Redesigning a minibinder against a MarR-type protein from Hyphomicrobiales

The target is an HTH marR-type domain-containing protein from Hyphomicrobiales, and the binder is a 90-residue minibinder.

Target sequence: MPAKTSKRRITTSAESPPPLNLGWLGGTIGFNLRIAQEASVRTYLRSVADTGTLQWRFAILALINENPGLTQAALGKAIKRDTSSLTPALDDLCNRGLVTRIRPEHDRRSYELRLTARGKTTMEQLKAKVQAHEEELDRLITKDQRTRLIQTLRQIAAGISPEE

Starting binder sequence: MYEELKELYEALKNGMSFDEFKKEFRDFVKENLDDDKYDDFMEEFDYLLAIEPDDTAKEAVYYIIFFLSYVEEFYGGDYSEGKEELKKLL

Computed backbone of the complex, before any changes:
């Protein structure tokens, strides 16, 4: 034991439990994805707490921002959400003045989603907070690991087609 | 709204277990949101409430700030003063 120095205190969590032996569970992709996702959602919440913007609502704003004129059907496919959940979310975003539905005068067959000026400002503020969160994650892994991780996650998601 | 949530935070600081805090917070959210908004809000929070954080008091502050901000966005109101007071506890 190192020599005791009185009054030294470590300001880490005093409630950390000892590590458990995960056994075969610790080697499964599913368990590790769930643990990582739950940690990511918690960190997202902390990063954007004063905005009240749920992670999937941020995804909606981000996709509309990058794809002006995106239809609701295309959005739903991209975020894996059916109409029963997506329509109320879009109605709420429209009512909050962040998103508008536009039917172009020259093409009356479809509605296009666009961010309003307030929506663009909100999206940029959220993006900055999310980027700070991503920088914290970047300190945990190398850039090569990050690239391979994203590619691997996309491969898994594409290979497991969700049922509707 | 803010006063009740501040009292819940103080109860946590004064010995309420984090499990009881989570139950009371969930009940408060349910009492103050329409059913569809409660389901929407809890879609993410159910996962968070299943995990023990390193610092329960600070996590509770984030939950409360997020909820107050969610209420502002969907129901209106202005909790900025209360949220700034809560941020001082982080």
């Amino acid at each position: 034991m190192p020599a005791k120095t009185s009054k030294r205190r470590i300001t880490t969590s005093a409630e950390s439990p000892p590590p458990l032996n995960l056994g075969w569970l610790g080697g499964t992709i599913g368990f590790n994805l769930r643990i990582a996702q739950e940690a990511s959602v918690r960190t997202y919440l902390r990063s954007v707490a004063d905005t009240g913007t749920l992670q999937w609502r941020f995804a909606i704003l981000a996709l509309i921002n990058e794809n002006p004129g995106l239809t609701q059907a295309a959005l739903g496919k991209a975020i894996k959400r059916d109409t029963s959940s997506l329509t109320p979310a879009l109605d709420d975003l429209c009512n909050r003045g962040l998103v508008t539905r536009i039917r172009p005068e020259h093409d009356r067959r479809s509605y296009e989603l666009r961010l309003t000026a307030r929506g663009k400002t909100t999206m940029e503020q959220l993006k900055a907070k999310v980027q700070a969160h991503e920088e914290e994650l970047d300190r945990l892994i190398t850039k090569d690991q990050r690239t391979r991780l994203i590619q691997t996650l996309r491969q898994i998601a594409a290979g497991i087609s969700p049922e509707e | 709204m803010y006063e009740e949530l501040k009292e819940l935070y103080e109860a946590l600081k004064n010995g309420m277990s984090f499990d009881e805090f989570k139950k009371e917070f969930r009940d408060f959210v349910k009492e103050n949101l329409d059913d569809d908004k409660y389901d929407d809000f809890m879609e993410e929070f159910d996962y968070l409430l299943a995990i023990e954080p390193d610092d329960t008091a600070k996590e509770a502050v984030y939950y409360i700030i997020f909820f107050l901000s969610y209420v502002e966005e969907f129901y209106g109101g202005d909790y900025s003063e209360g949220k700034e007071e809560l941020k001082k506890l982080l």

Both the structures and the verdicts on binding given here are computed, the verdicts being judged from modelled interfaces; nothing has been measured.

Trial 1. The first mutations are Tyr47Leu + Ile51Glu, made in the starting design, which serves as the first reference (the best design so far). Tyr47, in the binder's helix 3, and Ile51, in the loop after it, both lie against the target's Glu38. Carrying Tyr47Leu + Ile51Glu, the binder is predicted to be improved in binding relative to the reference. Leu47 only grazes target Gln37, Glu38 and Val41, while Glu51 forms a salt bridge with target Arg34, despite sitting near the like-charged Glu38. The backbone of binder Leu48 also gains a hydrogen bond to target Arg42. The new charge pair with Arg34 probably helps, though the two mutations are not separated. Both are carried forward.

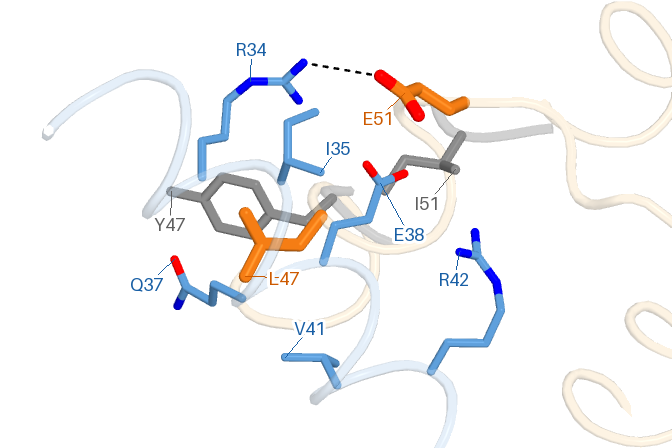
Close-up of Tyr47Leu and Ile51Glu, with the old side chains in gray, the new ones in orange and target residues including Arg34, Gln37, Glu38 and Arg42 in blue. These views use one predicted model apiece and draw its polar contacts as dashes; some don't hold up in repeat predictions, and the text doesn't count them.

Trial 2. Next come Lys37Met + Phe41Arg + Glu43Gln + Leu48Phe, all in helix 3. In the reference, Lys37 pairs with target Asp92 and Glu43 with target Arg81. Phe41 brushes target Leu54, and Leu48 sits against target Val41, Arg42 and Leu45. What this set does, basically, is reduce predicted binding by a large margin. The model no longer places the binder reliably, so there are no new contacts to interpret. Met37 and Gln43 are both uncharged and cannot keep the two salt bridges, which may contribute, but four mutations came together. The reference stays as it was.

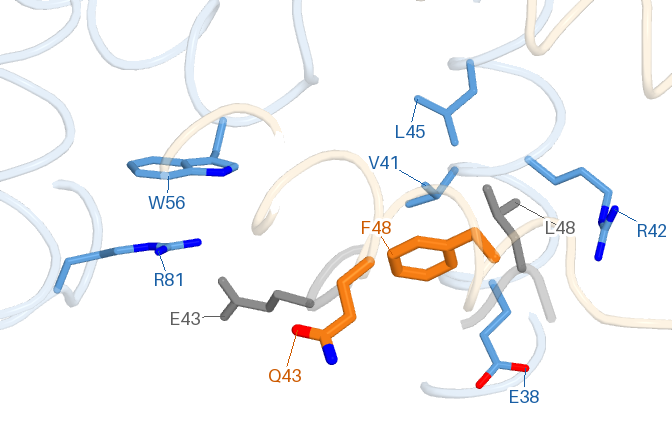
Close-up of Glu43Gln and Leu48Phe, with target residues including Val41, Arg42, Leu45 and Arg81.

Trial 3. The mutations are Lys37Tyr + Leu47Tyr + Leu48Ile + Ala50Ser. Lys37 pairs with target Asp92, Leu47 touches its neighbors lightly, Leu48 covers Val41, Arg42 and Leu45, and Ala50 has no steady contact with the target. The binder with these four mutations is predicted to match the reference. Tyr37 hydrogen-bonds to Asp92, and Tyr47 reaches Gln37 and the backbone of Arg34 and Glu38. Ile48 still lies against Val41 and Leu45, and Ser50 hydrogen-bonds to Arg34. Why these added polar contacts bring no predicted gain is not evident from the model. The set is not kept.

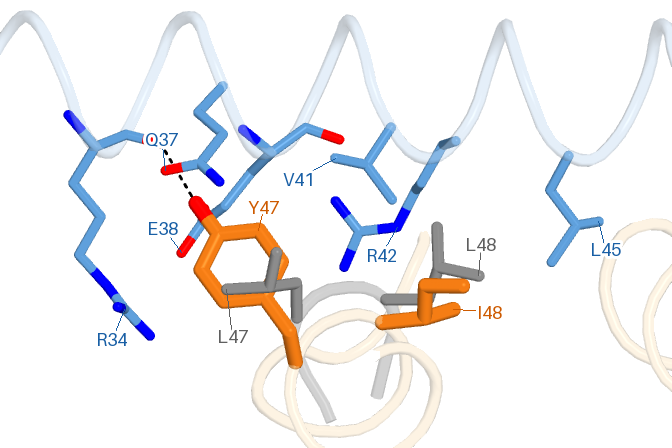
Close-up of Leu47Tyr and Leu48Ile, with target residues including Gln37, Glu38, Val41 and Leu45.

Trial 4. Here the mutations are Leu48Lys + Ala50Gly. Leu48 again covers target Val41, Arg42 and Leu45, and Ala50 makes no steady contact. In this model, the pair appears to leave the binder worse at binding the target. Lys48 does little more than graze target Glu38, and Tyr62 and Tyr63 of the binder lose their contact with Leu45. In exchange, the backbones of Leu49 and Gly50 hydrogen-bond to Glu38. A likely factor is that a charged lysine replaces a hydrophobic side chain facing Val41 and Leu45, although Ala50Gly may also matter. Leu48 and Ala50 remain.

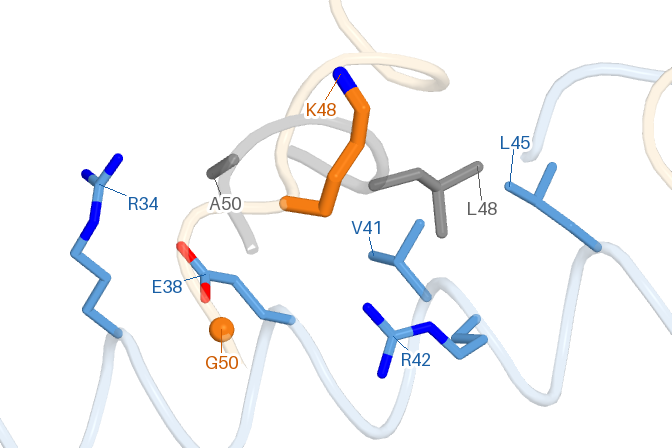
Close-up of Leu48Lys and Ala50Gly, with target residues including Glu38, Val41, Arg42 and Leu45.

Trial 5. Now Glu51Arg + Asp54His + Phe66Arg + Phe74Arg are tried together. Glu51 pairs with target Arg34, and Asp54 touches nothing steadily. In helix 4, Phe66 fills a patch formed by target Leu45, Ala49, Gly52, Thr53 and Leu54, while Phe74 lies against Arg57, Asp92 and Arg96. For the binder carrying these mutations, the association with the target is predicted to be disfavored relative to the reference. Arg66 finds several hydrogen bonds to the target's backbone, and Arg74 pairs with Asp92, but Arg51 and Arg74 each sit near a target arginine. That repulsion may offset the gains; the set does not show which mutation costs most. None is kept.

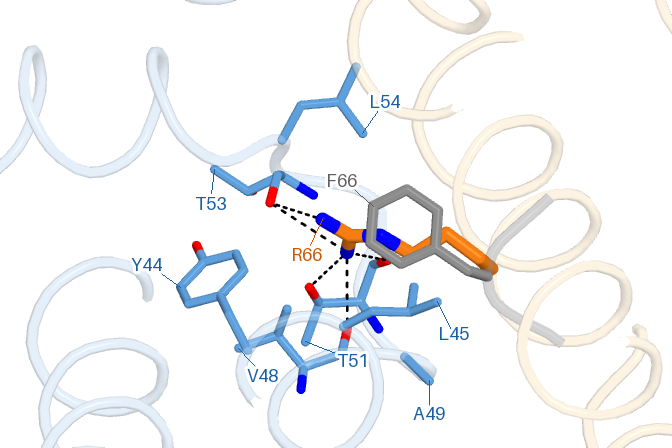
Close-up of Phe66Arg, with target residues including Leu45, Val48, Ala49, Thr51 and Leu54.

Trial 6. Tyr62Arg is a single mutation in helix 4, where Tyr62 lies against target Leu45 and Arg46. In terms of binding, Tyr62Arg is predicted to be a large step backward from the reference. No dependable placement of the binder emerges, so the new contacts are unknown. A plausible cause is that arginine brings a positive charge next to Arg46 in place of an aromatic ring. Tyr62 stays.

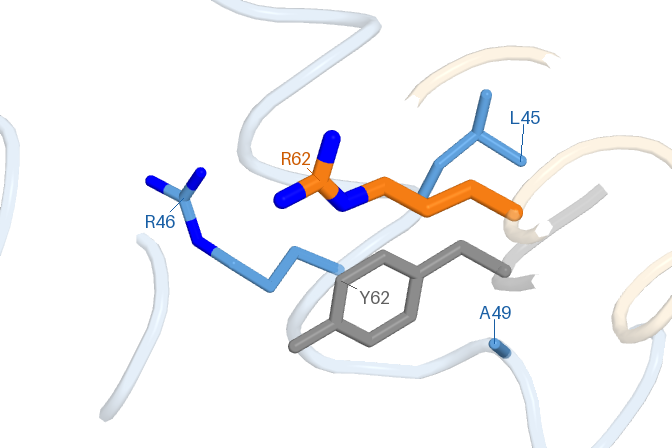
Close-up of Tyr62Arg, with target residues Leu45, Arg46 and Ala49.

Trial 7. The mutations are Phe41Ala + Glu44Asp + Glu51Met + Phe66Leu. Phe41 brushes target Leu54, and Glu44 hydrogen-bonds to the backbone of target Gln55 and Trp56. Glu51 pairs with Arg34, and Phe66 fills its patch around Leu45 and Leu54. Carrying this set, the binder is predicted to be severely impaired in binding relative to the reference. The whole binder shifts: Asp44 loses its backbone hydrogen bonds, Met51 loses the salt bridge, and Leu66 keeps only Leu45 and Ala49. The smaller Leu66 probably fills the patch less well, but its share of the loss cannot be isolated. The reference is unchanged.

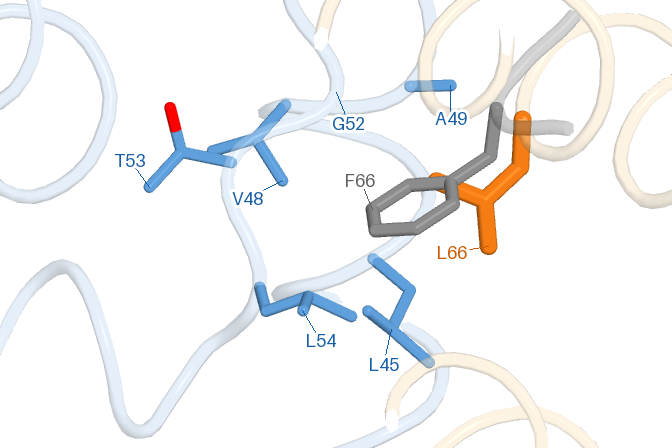
Close-up of Phe66Leu, with target residues including Leu45, Ala49, Gly52 and Leu54.

Trial 8. Next are Phe41Ser + Glu59Asp + Glu73Ala + Phe74Tyr. Glu59, in helix 4, pairs with target Arg42 and Arg46, and Glu73 pairs with target Arg96. Phe41 has only its light touch on Leu54, and Phe74 lies against Arg57, Asp92 and Arg96. What these mutations do, basically, is reduce predicted binding greatly. Ser41 and Tyr74 gain hydrogen bonds to target arginines, but Asp59 keeps only Arg46 and Ala73 just grazes Arg96. Alanine offers no polar group to the target, which may be part of the cost. All four are dropped.

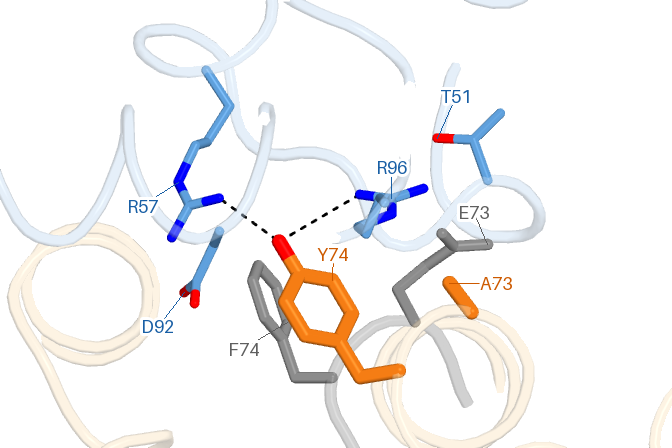
Close-up of Glu73Ala and Phe74Tyr, with target residues Thr51, Arg57, Asp92 and Arg96.

Trial 9. Glu73Asn is tested alone, replacing the glutamate that pairs with target Arg96. The binder with Glu73Asn is predicted to outbind the reference. Asn73 gives up the salt bridge but hydrogen-bonds to the backbone of target Thr51 and Gly52, while still resting against Arg96. Asparagine's short, polar amide seems well matched to the exposed backbone here, and those bonds appear to outweigh the lost charge pair. Asn73 is carried forward.

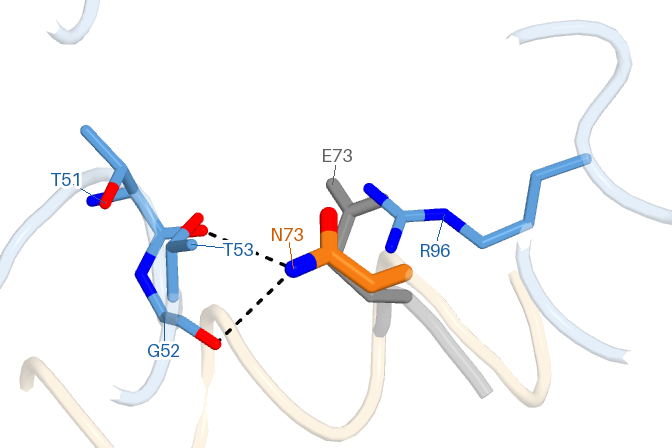
Close-up of Glu73Asn, with target residues Thr51, Gly52, Thr53 and Arg96.

Trial 10. Phe74Leu, also alone, changes the aromatic residue lying against target Arg57, Asp92 and Arg96. In this model, Phe74Leu appears to leave the binder no better or worse at binding the target. Leu74 merely brushes Asp92, and elsewhere Asp40 loses its hydrogen bond to Trp56 and Ser69 one to the backbone of Ala49. The likely reading is that a hydrophobic ring among mostly charged side chains adds little. Phe74 remains in the reference.

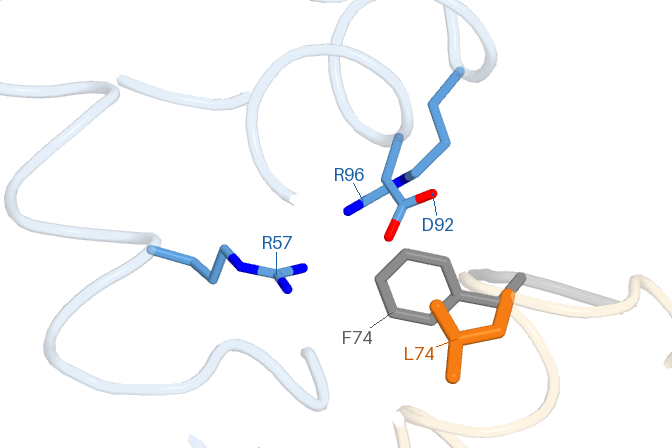
Close-up of Phe74Leu, with target residues Arg57, Asp92 and Arg96.

Trial 11. The mutations are Asp36Phe + Lys37His + Leu48Val + Phe74Asn. Asp36, near the start of helix 3, has no steady contact; Lys37 pairs with target Asp92, Leu48 covers Val41, Arg42 and Leu45, and Phe74 lies against Arg57, Asp92 and Arg96. For the binder carrying them, the association with the target is predicted to be favored over the reference. Phe36 now rests against target Ser85, Pro88 and Ala89. His37 hydrogen-bonds to Asp92, Val48 keeps all of Leu48's contacts, and Asn74 touches Arg57 and Asp92 only lightly. The new hydrophobic contact from Phe36 is the likeliest contributor, though it is not isolated. All four are carried forward.

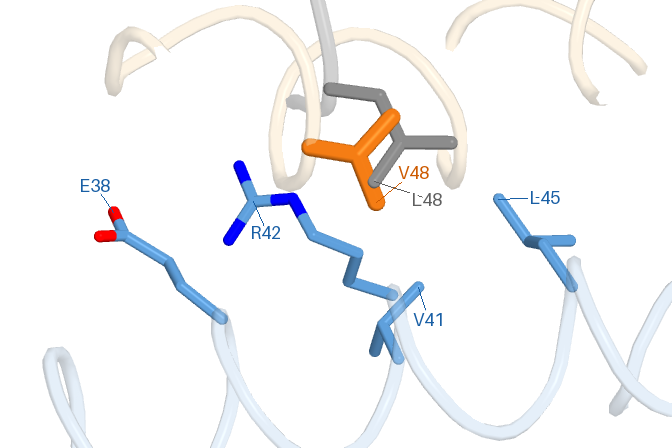
Close-up of Leu48Val, with target residues Glu38, Val41, Arg42 and Leu45.

Trial 12. His37Gln + Tyr62Ser follow. His37 hydrogen-bonds to target Asp92, and Tyr62 now lies against Arg46. In terms of binding, the pair is predicted to be a step backward from the reference. Gln37 keeps the hydrogen bond to Asp92, whereas Ser62 only skims Arg46 and Ala49. Serine's small side chain offers Arg46 much less surface, a probable cause, although His37Gln is not ruled out. Neither is kept.

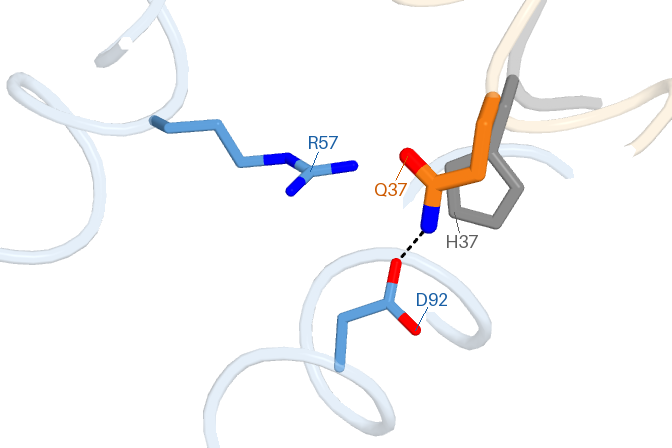
Close-up of His37Gln, with target residues Arg57 and Asp92.

Trial 13. Tyr63Phe removes a single hydroxyl from a helix 4 residue that touches target Arg42 only slightly. Carrying Tyr63Phe, the binder is predicted to be greatly impaired in binding relative to the reference. Phe63 has no steady contact, and Phe36 loses its hold on Ser85, Pro88 and Ala89. The contacts do not explain how so small a change has so wide an effect. Tyr63 stays.

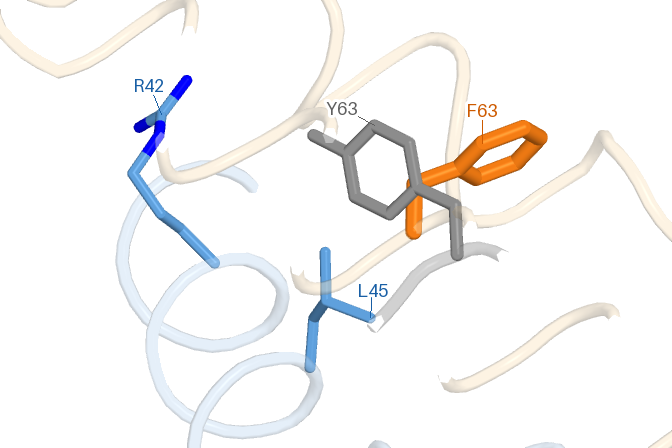
Close-up of Tyr63Phe, with target residues Arg42 and Leu45.

Trial 14. The mutations are Phe36Pro + Pro53Val + Glu59Gly + Tyr70Asn. Phe36 covers Ser85, Pro88 and Ala89; Pro53, in the loop, brushes Arg42; Glu59 pairs with Arg42 and Arg46; and Tyr70 lies against Leu54. What the set does, basically, is sharply reduce predicted binding. Pro36 just reaches Pro88, Val53 touches nothing steadily, and Gly59 skims Arg46. Asn70 turns to the backbone of Gly52, where Asn73 loses its own hydrogen bond. Glycine has no charge to offer the two arginines, a likely part of the loss, but the four are not separated. The reference holds.

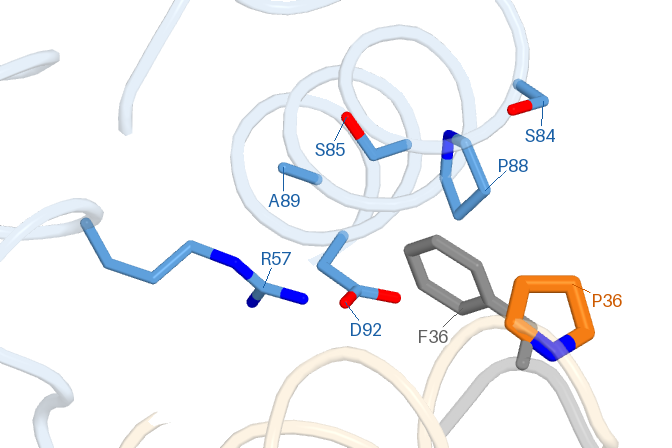
Close-up of Phe36Pro, with target residues including Ser85, Pro88, Ala89 and Asp92.

Trial 15. Glu51Asp shortens the loop acid, which in the reference sits near target Glu38 and makes a backbone hydrogen bond to Arg42. The binder with Glu51Asp is predicted to match the reference. Asp51 forms a salt bridge with Arg42. The negative charge is preserved, which probably explains why so little changes. Glu51 is retained.

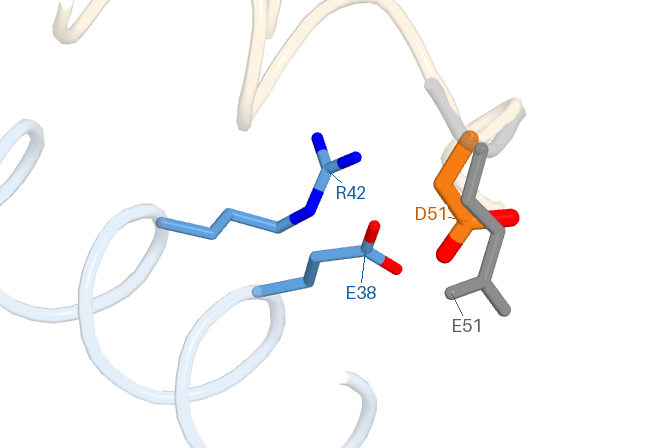
Close-up of Glu51Asp, with target residues Glu38 and Arg42.

Trial 16. Leu47Gln + Glu51Lys + Phe66Ser + Asn73Tyr are combined. Leu47 rests against target Gln37, Glu51 bonds to Arg42 through its backbone, Phe66 spans Leu45, Val48, Ala49, Gly52, Thr53 and Leu54, and Asn73 holds the backbone of Thr51 and Gly52. In this model, the set appears to leave the binder far worse at binding the target. Gln47 hydrogen-bonds to Gln37 and Lys51 keeps the backbone bond, but Ser66 retains only Ala49, and Tyr73 loses the side-chain bonds to Thr51 and Gly52. The small, polar Ser66 probably leaves much of the hydrophobic patch uncovered, though its effect is not isolated. None is kept.

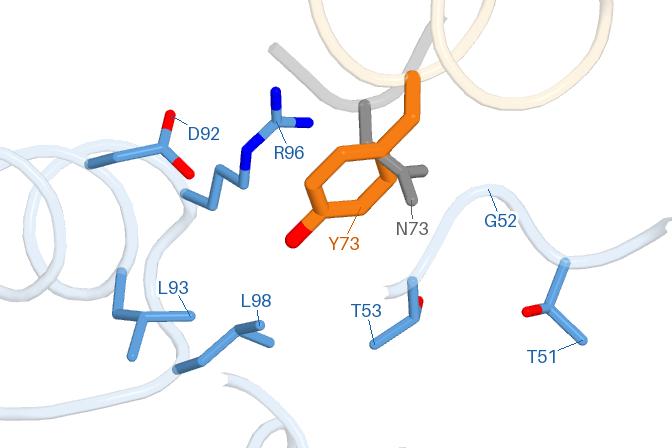
Close-up of Asn73Tyr, with target residues including Thr51, Gly52, Asp92 and Arg96.

Trial 17. Phe36Leu + Leu47Ile swap hydrophobic residues for other hydrophobic ones. Phe36 covers Ser85, Pro88 and Ala89, and Leu47 rests against Gln37. For the binder carrying both, the association with the target is predicted to be strongly disfavored relative to the reference. The model gives no trustworthy placement, hence no new contacts. Leucine lacks phenylalanine's broad ring, which may matter, but so large a loss from two mild changes is not really explained. Both are dropped.

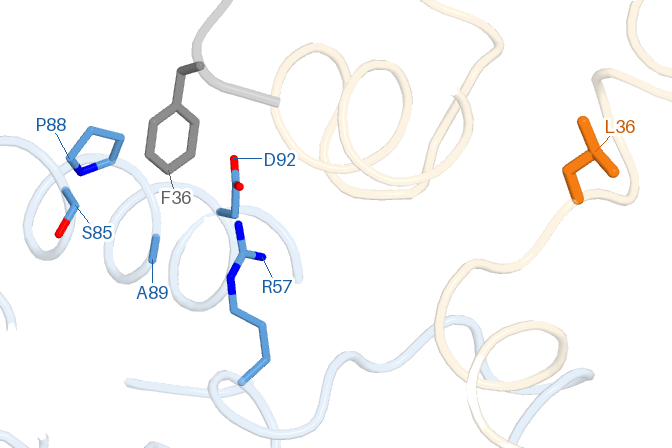
Close-up of Phe36Leu, laid onto the earlier design's pose, with target residues including Ser85, Pro88, Ala89 and Asp92.

Trial 18. Tyr63Asp returns to the tyrosine that lightly touches target Arg42. In terms of binding, Tyr63Asp is predicted to be a large step backward from the reference. Again the binder cannot be placed with confidence. An acid near Arg42 might be expected to suit the charge, so charge alone does not account for the loss. Tyr63 stays.

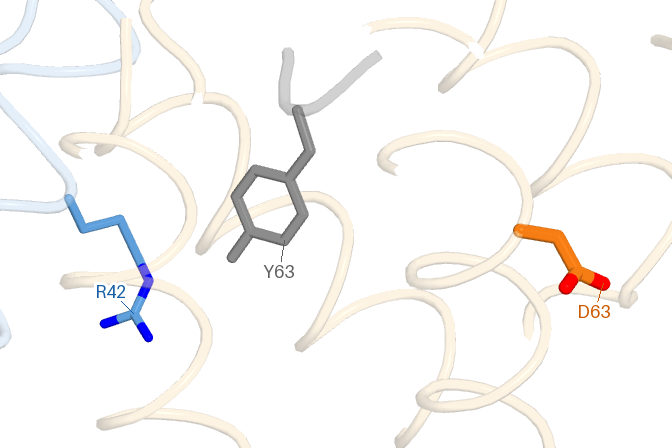
Close-up of Tyr63Asp, laid onto the earlier design's pose, with target residue Arg42.

The best design overall is the one from trial 11. It differs from the start by Asp36Phe, Lys37His, Tyr47Leu, Leu48Val, Ile51Glu, Glu73Asn and Phe74Asn, and is predicted to bind far better than the start.

Final binder sequence: MYEELKELYEALKNGMSFDEFKKEFRDFVKENLDDFHYDDFMEEFDLVLAEEPDDTAKEAVYYIIFFLSYVENNYGGDYSEGKEELKKLL

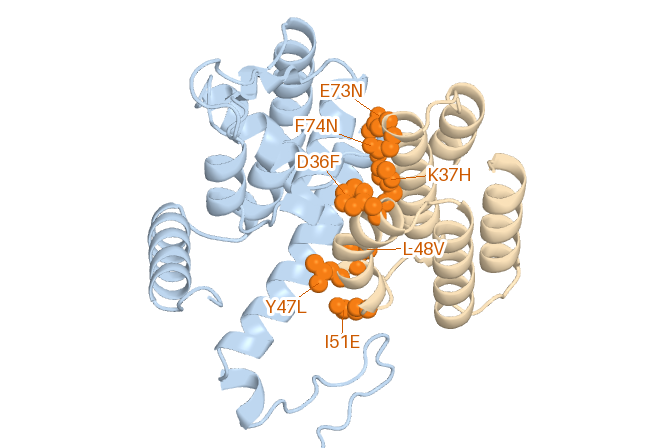
The whole final complex, with the target in pale blue, the binder in pale orange and the side chains that differ from the start as orange spheres.

What this target wants, as far as the predictions go, is a hydrophobic center framed by well-placed polar and acidic groups. Phe66 covers the patch from Leu45 to Leu54, and the predictions favor keeping that large aromatic: arginine, leucine and serine all appear in losing sets, though never alone. Position 48 favors a compact aliphatic residue; valine and isoleucine are tolerated, while lysine and phenylalanine occur in losing sets. Phe36 suits the surface of Ser85, Pro88 and Ala89, with proline and leucine both in losing combinations.

Around that center, the target's arginines favor acids. Glu59 faces Arg42 and Arg46, and Glu43 faces Arg81. Position 51 accepts glutamate or aspartate equally, whereas arginine, lysine and methionine there all come in losing sets. Position 37 should offer Asp92 a polar partner, and Asn73 is favored over glutamate for reaching the backbone of Thr51 and Gly52.

Two tyrosines deserve caution. Tyr62 is best left aromatic, since arginine alone is predicted to be very costly. Tyr63 is best left untouched, since phenylalanine and aspartate each fail badly alone in the model, for reasons the contacts do not show. Position 74 is more forgiving, with phenylalanine and leucine equivalent and asparagine accepted in the best design. Above all, the predictions advise against placing positive charge beside Arg42, Arg46 or Arg96, and against shrinking the side chains that cover the hydrophobic center.